The target was an HNH endonuclease signature motif containing protein from Paenibacillaceae.

Target sequence: MVKRDRNKYYDENRRNKKAAAFYHSKEWISIRLTAMIRDNYLCQNCLDVKRFVNADVVDHTLPISLRWDLRLTLNNLRSLCHACHNAKTAEDKRRYE

Starting antibody Fv, numbered sequentially along each chain: VH: QVQLQQSGADLVRPGASVKLSCTASGFNIRRYQMHWVKQRPEQGLEWIGRIFPVDGDTKYAPKFQDKATLTADTSSNTAYLQLSSLTSEDTAVYYCGRIGIEDSWGQGTTLTVSS VL: DIVMTQSQKLMSTSVGDRVSITCKASQIVFDILAWYQQKPGQSPKPLIYLASNRHTGVPDRFTGSGSGTDFTLTINNVQSDDLADYFCLQLFNLPFTFGAGTKLELK

The predicted pose of the binder on its target:
């Protein structure tokens, strides 16, 4: 096992635990609801193309892995349906790797 | 101008059903959850439920789950509250509205249930 | 259900006074709380959203504060037009629940 591969594994696991703790935090529960209320519980990407679809999640426009300082910033939050969230997640991997 | 125009006062007999209406102007109800609230003089304000008109999804307070039915007609920009098996406890003023940041309430509909 | 308690049912005041109306939630609702004003024969009028933000057209003498479980609506320089009932509403968990209200009247 190459030492670099072990270090990458430990770093990814540490980031995953930090993200999981954040998404269970009281601060996240509050700001997520604030974003949903702002967005009228509608998927904002669907709304941009004049489709009215219920939101399922609140997404970080800039991922928290890239901008931890914006994790609780309302302007970095958008309500999305699962389909739009999945597409955005795939785009984020392509854009930020 | 955002406005919610509710149907007029109604006098009904116990055991009947009634359907109250709430017509929006100045906004499209598909963009919002539409809420209904009951008010009695001694009991204050009680949240009945809400509907998401785009797909008809509803949520009710438990005490209204077997009393109230929320529907919406997006083509007429109108939300509805149907109350069944009416009793004197249903005598109240009923409000429809958007609740939250873009908050707006209708004028209320007085329902009187009397023999 | 989350119980919203407004312990002051009736408050007597004079024009020009500063009045604080309280609302306590039986569990944490963070800042997902609204305040409403209601005069006899009228529908509730929105005052404050998300604990501390004034709705459009609400005078700046109305101030919302608090978070978690304890919330306050403060009216500075009370005017005769401010004599009304005041209700809090939590929007954190279903069913959404109102406080029983606080009536503000003249001494």
């Amino acid at each position: 096992m190459v030492k670099r591969d072990r270090n990458k594994y430990y770093d990814e696991n540490r980031r995953n635990k930090k993200a999981a703790a954040f998404y269970h935090s009281k601060e996240w529960i509050s700001i997520r609801l604030t974003a949903m209320i702002r967005d009228n519980y509608l998927c904002q990407n669907c709304l941009d193309v004049k489709r009215f679809v219920n939101a399922d999640v609140v997404d970080h426009t800039l991922p928290i892995s890239l901008r931890w300082d914006l994790r609780l910033t309302l302007n970095n939050l958008r309500s999305l349906c699962h389909a739009c969230h999945n597409a955005k997640t795939a785009e984020d991997k392509r854009r930020y790797e | 101008q955002v406005q919610l125009q509710q149907s007029g006062a109604d006098l009904v007999r116990p055991g009947a059903s009634v359907k109250l209406s709430c017509t929006a102007s100045g906004f499209n109800i598909r963009r919002y959850q539409m809420h209904w609230v009951k008010q009695r003089p001694e009991q204050g304000l009680e949240w009945i439920g809400r509907i998401f008109p785009v797909d008809g999804d509803t949520k009710y307070a438990p005490k209204f789950q077997d009393k109230a039915t929320l529907t919406a007609d997006t083509s007429s920009n109108t939300a509805y509250l149907q109350l069944s098996s009416l009793t004197s406890e249903d005598t109240a003023v009923y409000y429809c509205g958007r609740i939250g940041i873009e908050d707006s309430w209708g004028q209320g509909t007085t329902l009187t249930v009397s023999s | 259900d989350i119980v919203m308690t407004q312990s002051q049912k009736l408050m007597s005041t004079s024009v020009g006074d500063r009045v604080s109306i309280t609302c306590k939630a039986s569990q944490i609702v963070f800042d997902i709380l609204a305040w409403y004003q209601q005069k006899p024969g009228q529908s509730p009028k929105p005052l404050i959203y998300l604990a501390s933000n004034r709705h459009t057209g609400v005078p700046d003498r109305f101030t919302g504060s608090g978070s978690g479980t304890d919330f306050t609506l403060t009216i500075n320089n009370v005017q005769s037009d401010d004599l009304a009932d005041y209700f809090c509403l939590q929007l954190f968990n279903l069913p959404f629940t109102f406080g029983a209200g606080t009536k503000l009247e003249l001494k």

Every structure and every statement about binding here comes from computation, not from experiment.

The first mutant carried the heavy-chain swap Tyr32→Phe, in CDR-H1, which was predicted to be tolerated, with no appreciable change in binding. Tyrosine had rested against Asn40 in a target loop, and phenylalanine did the same. The two differ only by a hydroxyl group, so the ring appeared to be sufficient for this contact. The starting design remained the running best.

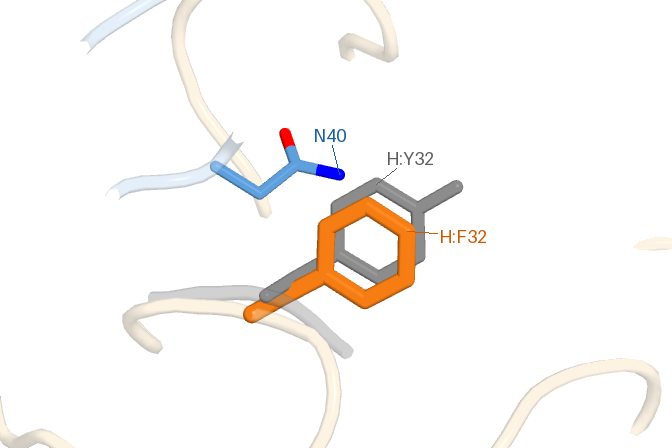
Heavy-chain Tyr32→Phe beside target Asn40, with the old side chain in gray, the new one in orange and the target in blue. Only one of the repeated predictions is pictured each time, with dashes for its possible hydrogen bonds; the text counts only contacts that most of the models share.

Heavy-chain Phe52→Leu, in CDR-H2, was predicted to impair binding severely. The phenylalanine had lain against target Tyr41, Leu42 and Asn54, and with leucine the complex could no longer be modelled reliably. Leucine is also hydrophobic, but it is smaller and lacks a flat face, so the breadth of the aromatic ring probably mattered in spanning these loop residues. Phenylalanine was retained.

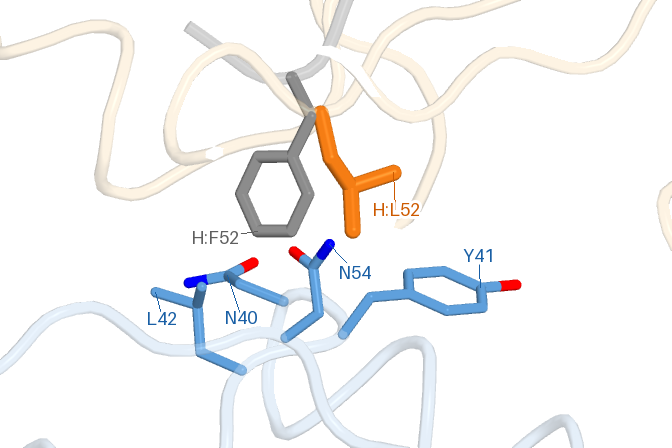
Heavy-chain Phe52→Leu with target Asn40, Tyr41, Leu42 and Asn54.

A mutant combining light-chain Ile32→Leu in CDR-L1 with light-chain Leu50→Ile in CDR-L2 came out behind in the prediction. Both positions faced a target helix. Leucine at 32 kept the contact that isoleucine had made with target Leu33, while isoleucine at 50 lost the old residue's faint touch on target Thr34. Each swap merely moved a branch in the side chain, and such small contact changes did not clearly explain the decline or assign it to either position. Neither swap was kept.

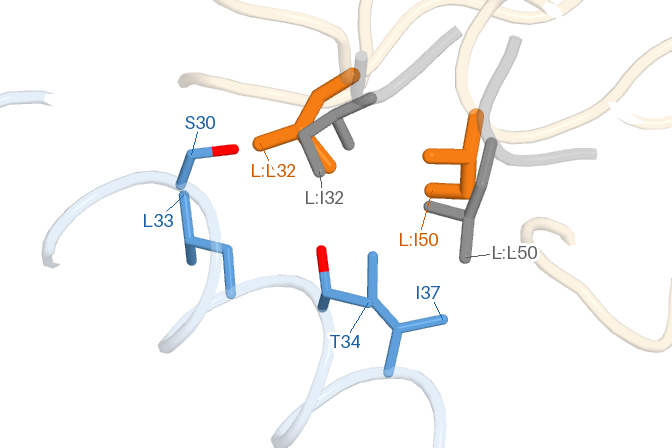
Light-chain Ile32→Leu and Leu50→Ile with target Ser30, Leu33, Thr34 and Ile37.

With light-chain Ile32→Lys alone, computed binding went up. Isoleucine had offered only nonpolar contact with target Leu33. Lysine preserved that contact, reached target Ile37, and formed hydrogen bonds to the side chains of target Ser30 and Thr34 and to the backbone of Ser30. Neighboring light-chain Phe30 also gained contact with target Ile29.

This face of the helix mixes aliphatic side chains with hydroxyl groups, and lysine can serve both: its methylene chain lies along nonpolar surface while its terminal amino group donates hydrogen bonds. That dual character was the likely source of the gain, and the mutant became the running best.

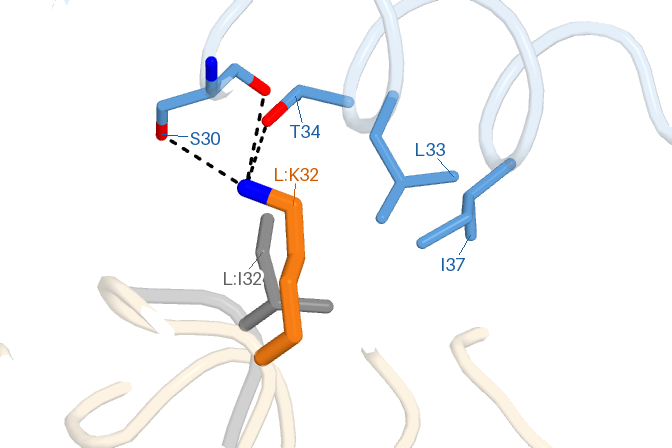
Light-chain Ile32→Lys with target Ser30, Leu33, Thr34 and Ile37.

The next mutant paired heavy-chain Asn28→Asp in CDR-H1 with light-chain Phe92→Val in CDR-L3, and was expected to be a stronger binder than the running best. Asparagine had made no lasting contact, whereas aspartate just brushed target Phe52. On the light chain, phenylalanine had covered target Ile29 and Leu33, and the smaller valine only grazed Leu33. Light-chain Lys32 meanwhile settled against target Thr34.

Removing the ring may have let nearby residues seat better, or the added negative charge may have suited a target rich in lysine and arginine. The contacts did not decide between these ideas, and neither swap was tested alone. Both were carried forward.

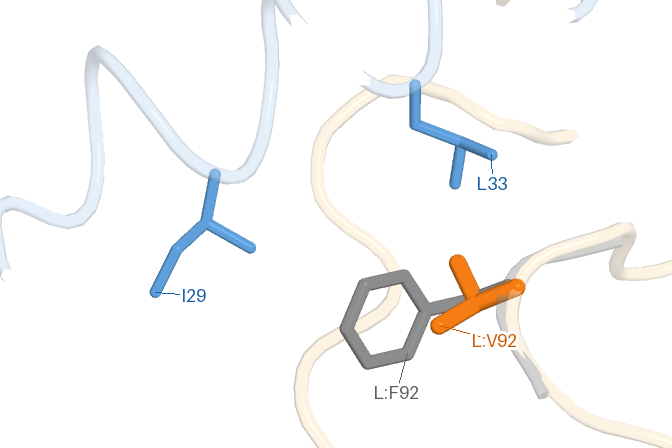
Light-chain Phe92→Val with target Ile29 and Leu33.

Heavy-chain Arg31→Tyr in CDR-H1, together with light-chain Leu50→Lys, was predicted to be highly damaging. The arginine had stretched along target Leu47 and Phe52, with its backbone hydrogen-bonded to target Asn40, while the leucine had lightly touched target Thr34 and Ile37. No dependable binding geometry emerged for the mutant. A rigid ring might have fitted poorly where a flexible chain had lain, and lysine brought a charge to a partly nonpolar patch. Either could have been responsible, and both swaps were dropped.

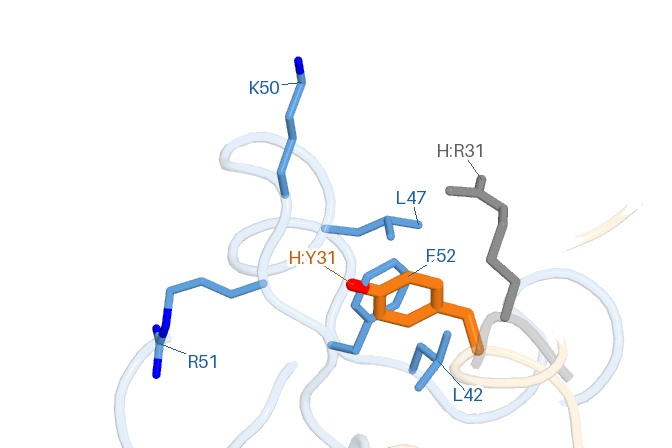
Heavy-chain Arg31→Tyr, laid onto the earlier design's pose, with target Leu42, Leu47, Lys50, Arg51 and Phe52.

Computed binding fell steeply with light-chain Asp31→His, in CDR-L1. The aspartate had hydrogen-bonded to target Ser30 in the starting design, but in the running best it made only glancing contact with Ser30 and Thr34. Even so, the histidine mutant could not be placed on the target with any certainty. Such weak contacts did not account for so large an effect. The small acidic side chain may have helped to shape the loop or to position adjacent light-chain Lys32, and it stayed in the design.

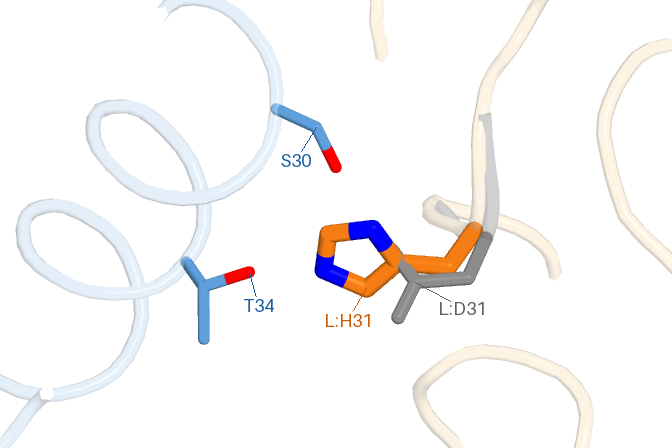
Light-chain Asp31→His, laid onto the earlier design's pose, with target Ser30 and Thr34.

The heavy-chain swaps Arg31→Asn and Asp55→Ile, the latter in CDR-H2, gave a mutant expected to be a much weaker binder. Its position on the target was left unresolved. Asparagine was probably too short to reproduce arginine's contacts with target Leu47 and Phe52, and the isoleucine side chain could not replace aspartate's hydrogen bond to target Asn54. Both replacements of heavy-chain Arg31 were consistent with a need for a long, flexible side chain, but each came with another swap, leaving that need unproven. The running best was unchanged.

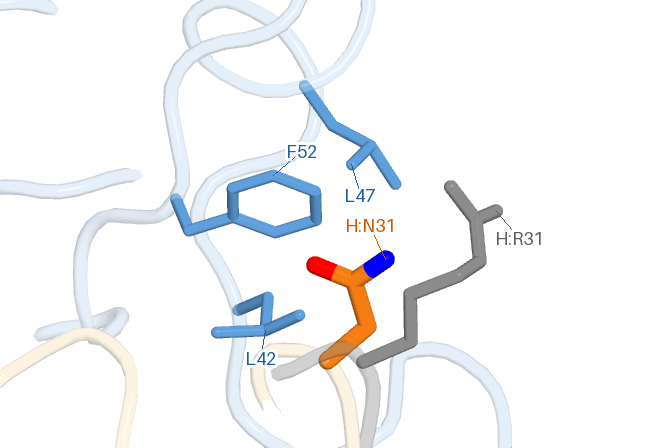
Heavy-chain Arg31→Asn, laid onto the earlier design's pose, with target Leu42, Leu47 and Phe52.

Heavy-chain Asp28→Glu and Gln33→His, both in CDR-H1, were together predicted to improve binding. Glutamate lost the marginal contact that aspartate had made with target Phe52. Histidine kept glutamine's contact with target Tyr41 and added a hydrogen bond to target Asn54, roles that suit a flat ring bearing polar nitrogens.

The surrounding interface also shifted. Heavy-chain Phe52 left target Tyr41 and gained target Phe52 and Val53, and light-chain Val92 sat more firmly on target Leu33. The hydrogen bonds from heavy-chain Asp55 to target Asn54 and from the heavy-chain Arg31 backbone to target Asn40 disappeared. The contacts pointed toward histidine as the useful change, although this pair could not establish it. The mutant became the running best, with both swaps.

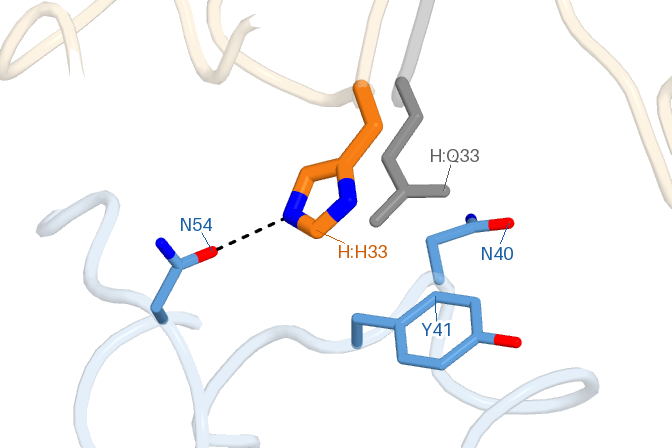
Heavy-chain Gln33→His with target Asn40, Tyr41 and Asn54.

Combining heavy-chain Arg30→Ile in CDR-H1 with light-chain Lys32→Asn left the mutant far behind in the prediction. The arginine had leaned on target Phe52, and the lysine had both hydrogen-bonded to the helix and lain along target Ser30, Leu33 and Thr34. With these shorter residues, no trustworthy model of the complex was obtained. Asparagine can form hydrogen bonds but lacks lysine's reach, charge and nonpolar stem, a plausible cause of the loss, though the heavy-chain swap could also have contributed. Neither was adopted.

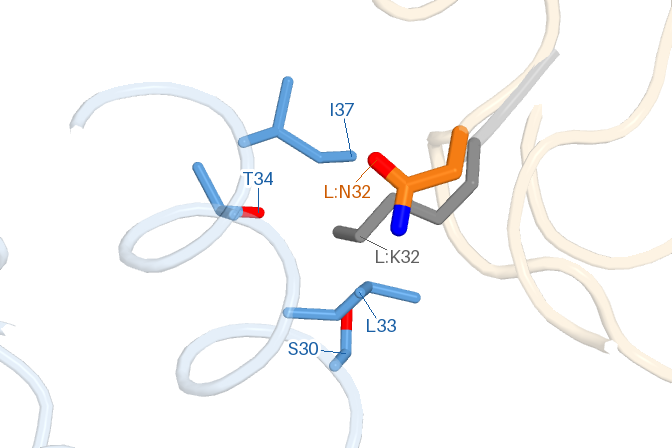
Light-chain Lys32→Asn, laid onto the earlier design's pose, with target Ser30, Leu33, Thr34 and Ile37.

Heavy-chain His33→Thr on its own was predicted to impair binding greatly. Threonine only skimmed target Asn40 and Tyr41, giving up histidine's close contact with Tyr41 and its hydrogen bond to target Asn54. Heavy-chain Phe52 returned to Tyr41 and lost target Leu42, Phe52 and Val53, while heavy-chain Asp55 regained its bond to Asn54.

That restored bond evidently did not compensate. Position 33 seemed to need enough length to lie against Tyr41, as glutamine and histidine both did, and histidine also appeared to influence where heavy-chain Phe52 sat. Histidine was kept.

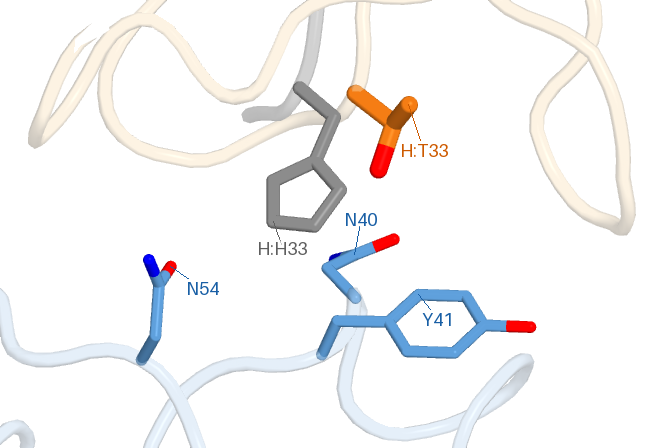
Heavy-chain His33→Thr with target Asn40, Tyr41 and Asn54.

For light-chain Asp31→Ile, computed binding went down sharply. Aspartate had again been only loosely in touch with target Ser30 and Thr34, yet isoleucine yielded no reliable complex. An aromatic and an aliphatic replacement had now behaved alike. Both were bulkier and removed the negative charge, so size, charge or an effect on loop shape could have explained the pattern. The swap was discarded.

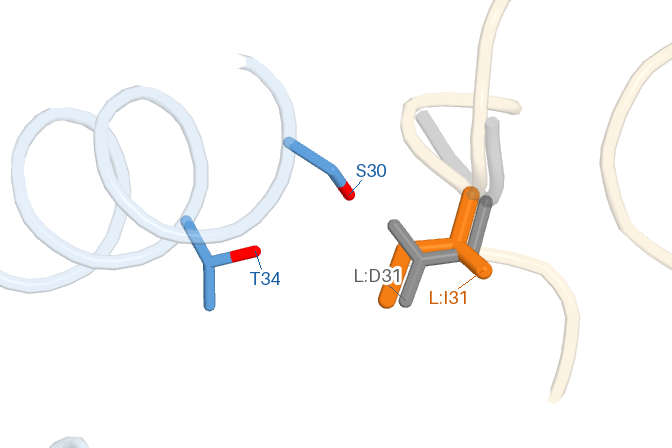
Light-chain Asp31→Ile, laid onto the earlier design's pose, with target Ser30 and Thr34.

The light-chain mutant with Phe30→Gln in CDR-L1 and Leu50→Asn was expected to be a far weaker binder. Phenylalanine had covered target Lys26, Ile29 and Ser30, of which glutamine retained only Ser30. Asparagine lost leucine's slight contacts with target Thr34 and Ile37, although light-chain Lys32 picked up Ile37. Both swaps traded hydrophobic surface for a polar amide, which probably left the helix less well covered. Their shares of the loss could not be separated, and the running best stood.

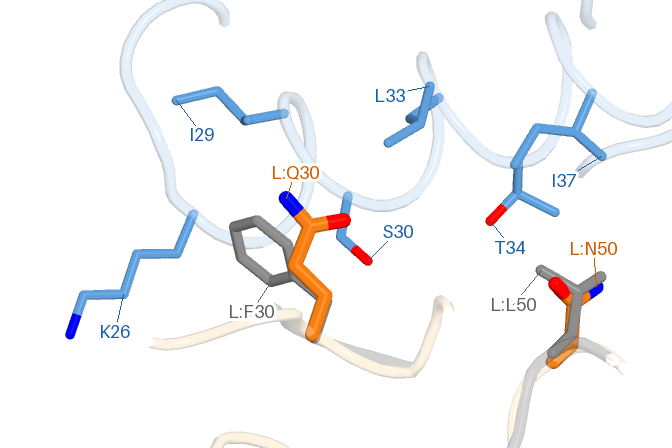
Light-chain Phe30→Gln and Leu50→Asn with target Lys26, Ile29, Ser30, Leu33, Thr34 and Ile37.

Light-chain Leu50→Arg, made alone, was predicted to be very damaging. Leucine had only just reached target Thr34 and Ile37, but with arginine the placement of the antibody became uncertain. A long cationic side chain may have crowded this spot or repelled nearby light-chain Lys32. The mutants containing isoleucine, lysine or asparagine here had also fallen behind, which suggested a preference for leucine's shape as well as its hydrophobicity, though only arginine was tested in isolation. Leucine remained.

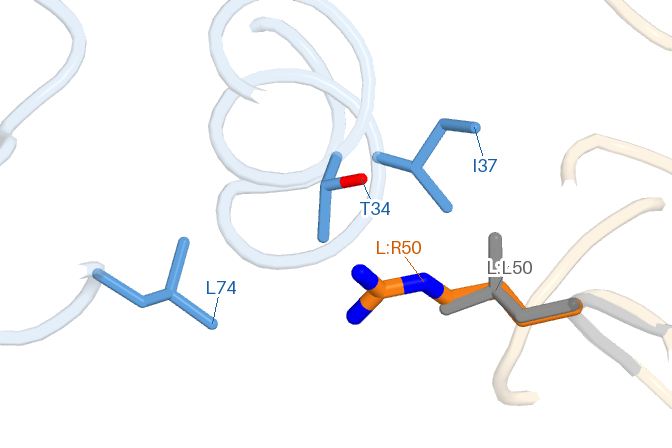
Light-chain Leu50→Arg, laid onto the earlier design's pose, with target Thr34, Ile37 and Leu74.

The heavy-chain Glu102→Leu mutant, altered in CDR-H3, came out behind in the prediction. Glutamate had made a fleeting contact with target Asn40, and leucine made no consistent contact at all. That small difference explained little. A carboxylate may simply have suited this polar margin of a basic target better than a hydrophobic group with no partner. The swap was not kept.

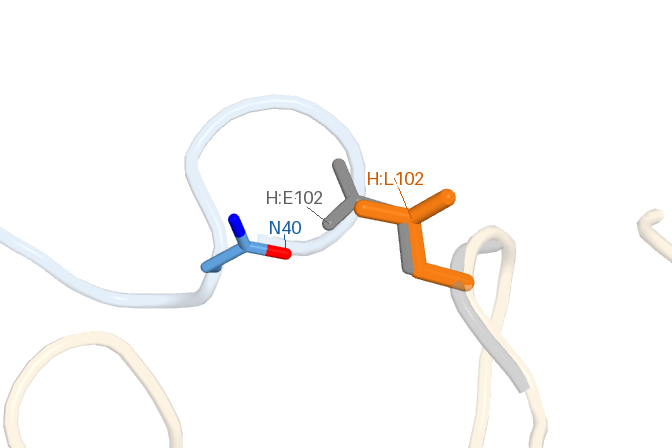
Heavy-chain Glu102→Leu with target Asn40.

The overall best design differed from the start by heavy-chain Asn28→Glu and Gln33→His and light-chain Ile32→Lys and Phe92→Val. It was predicted to bind far better than the starting antibody, and its interface was modelled with confidence.

Final sequence: VH: QVQLQQSGADLVRPGASVKLSCTASGFEIRRYHMHWVKQRPEQGLEWIGRIFPVDGDTKYAPKFQDKATLTADTSSNTAYLQLSSLTSEDTAVYYCGRIGIEDSWGQGTTLTVSS VL: DIVMTQSQKLMSTSVGDRVSITCKASQIVFDKLAWYQQKPGQSPKPLIYLASNRHTGVPDRFTGSGSGTDFTLTINNVQSDDLADYFCLQLVNLPFTFGAGTKLELK

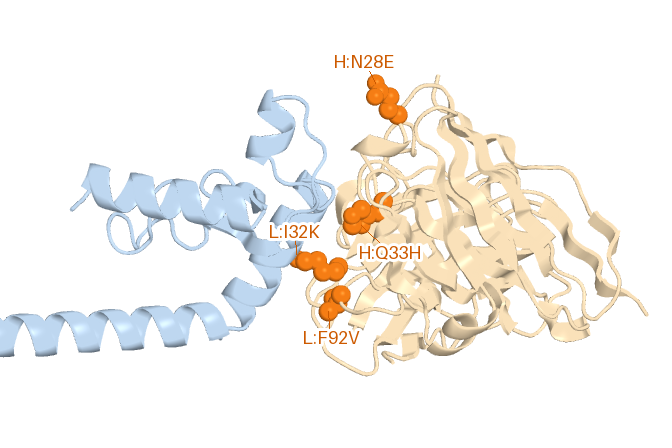
The whole final complex, with the target in pale blue, the antibody in pale orange and the side chains that differ from the start as orange spheres.

On the target's helix, the predictions favored a combination of nonpolar cover and hydrogen bonding. Light-chain Lys32 supplied both, reaching the hydroxyls of target Ser30 and Thr34 while lying against Leu33. Around it, aromatic light-chain Phe30 covered target Lys26, Ile29 and Ser30, the small light-chain Val92 met Leu33, and aliphatic heavy-chain Ile101 met Ile37.

On the target's loops, the predictions favored rings. Heavy-chain His33 rested on target Tyr41 and hydrogen-bonded to Asn54, and heavy-chain Phe52 spanned target Leu42, Phe52, Val53 and Asn54. Either tyrosine or phenylalanine served at heavy-chain position 32, against target Asn40. Heavy-chain Arg30, Arg31 and Val54 gathered around target Phe52, although their individual importance was not isolated.

The predictions argued against shrinking heavy-chain His33 or Phe52, against arginine in place of light-chain Leu50, and against bulkier, uncharged replacements for light-chain Asp31 or a leucine for heavy-chain Glu102. The last three positions scarcely touched the target, yet the predictions favored leaving each as it was.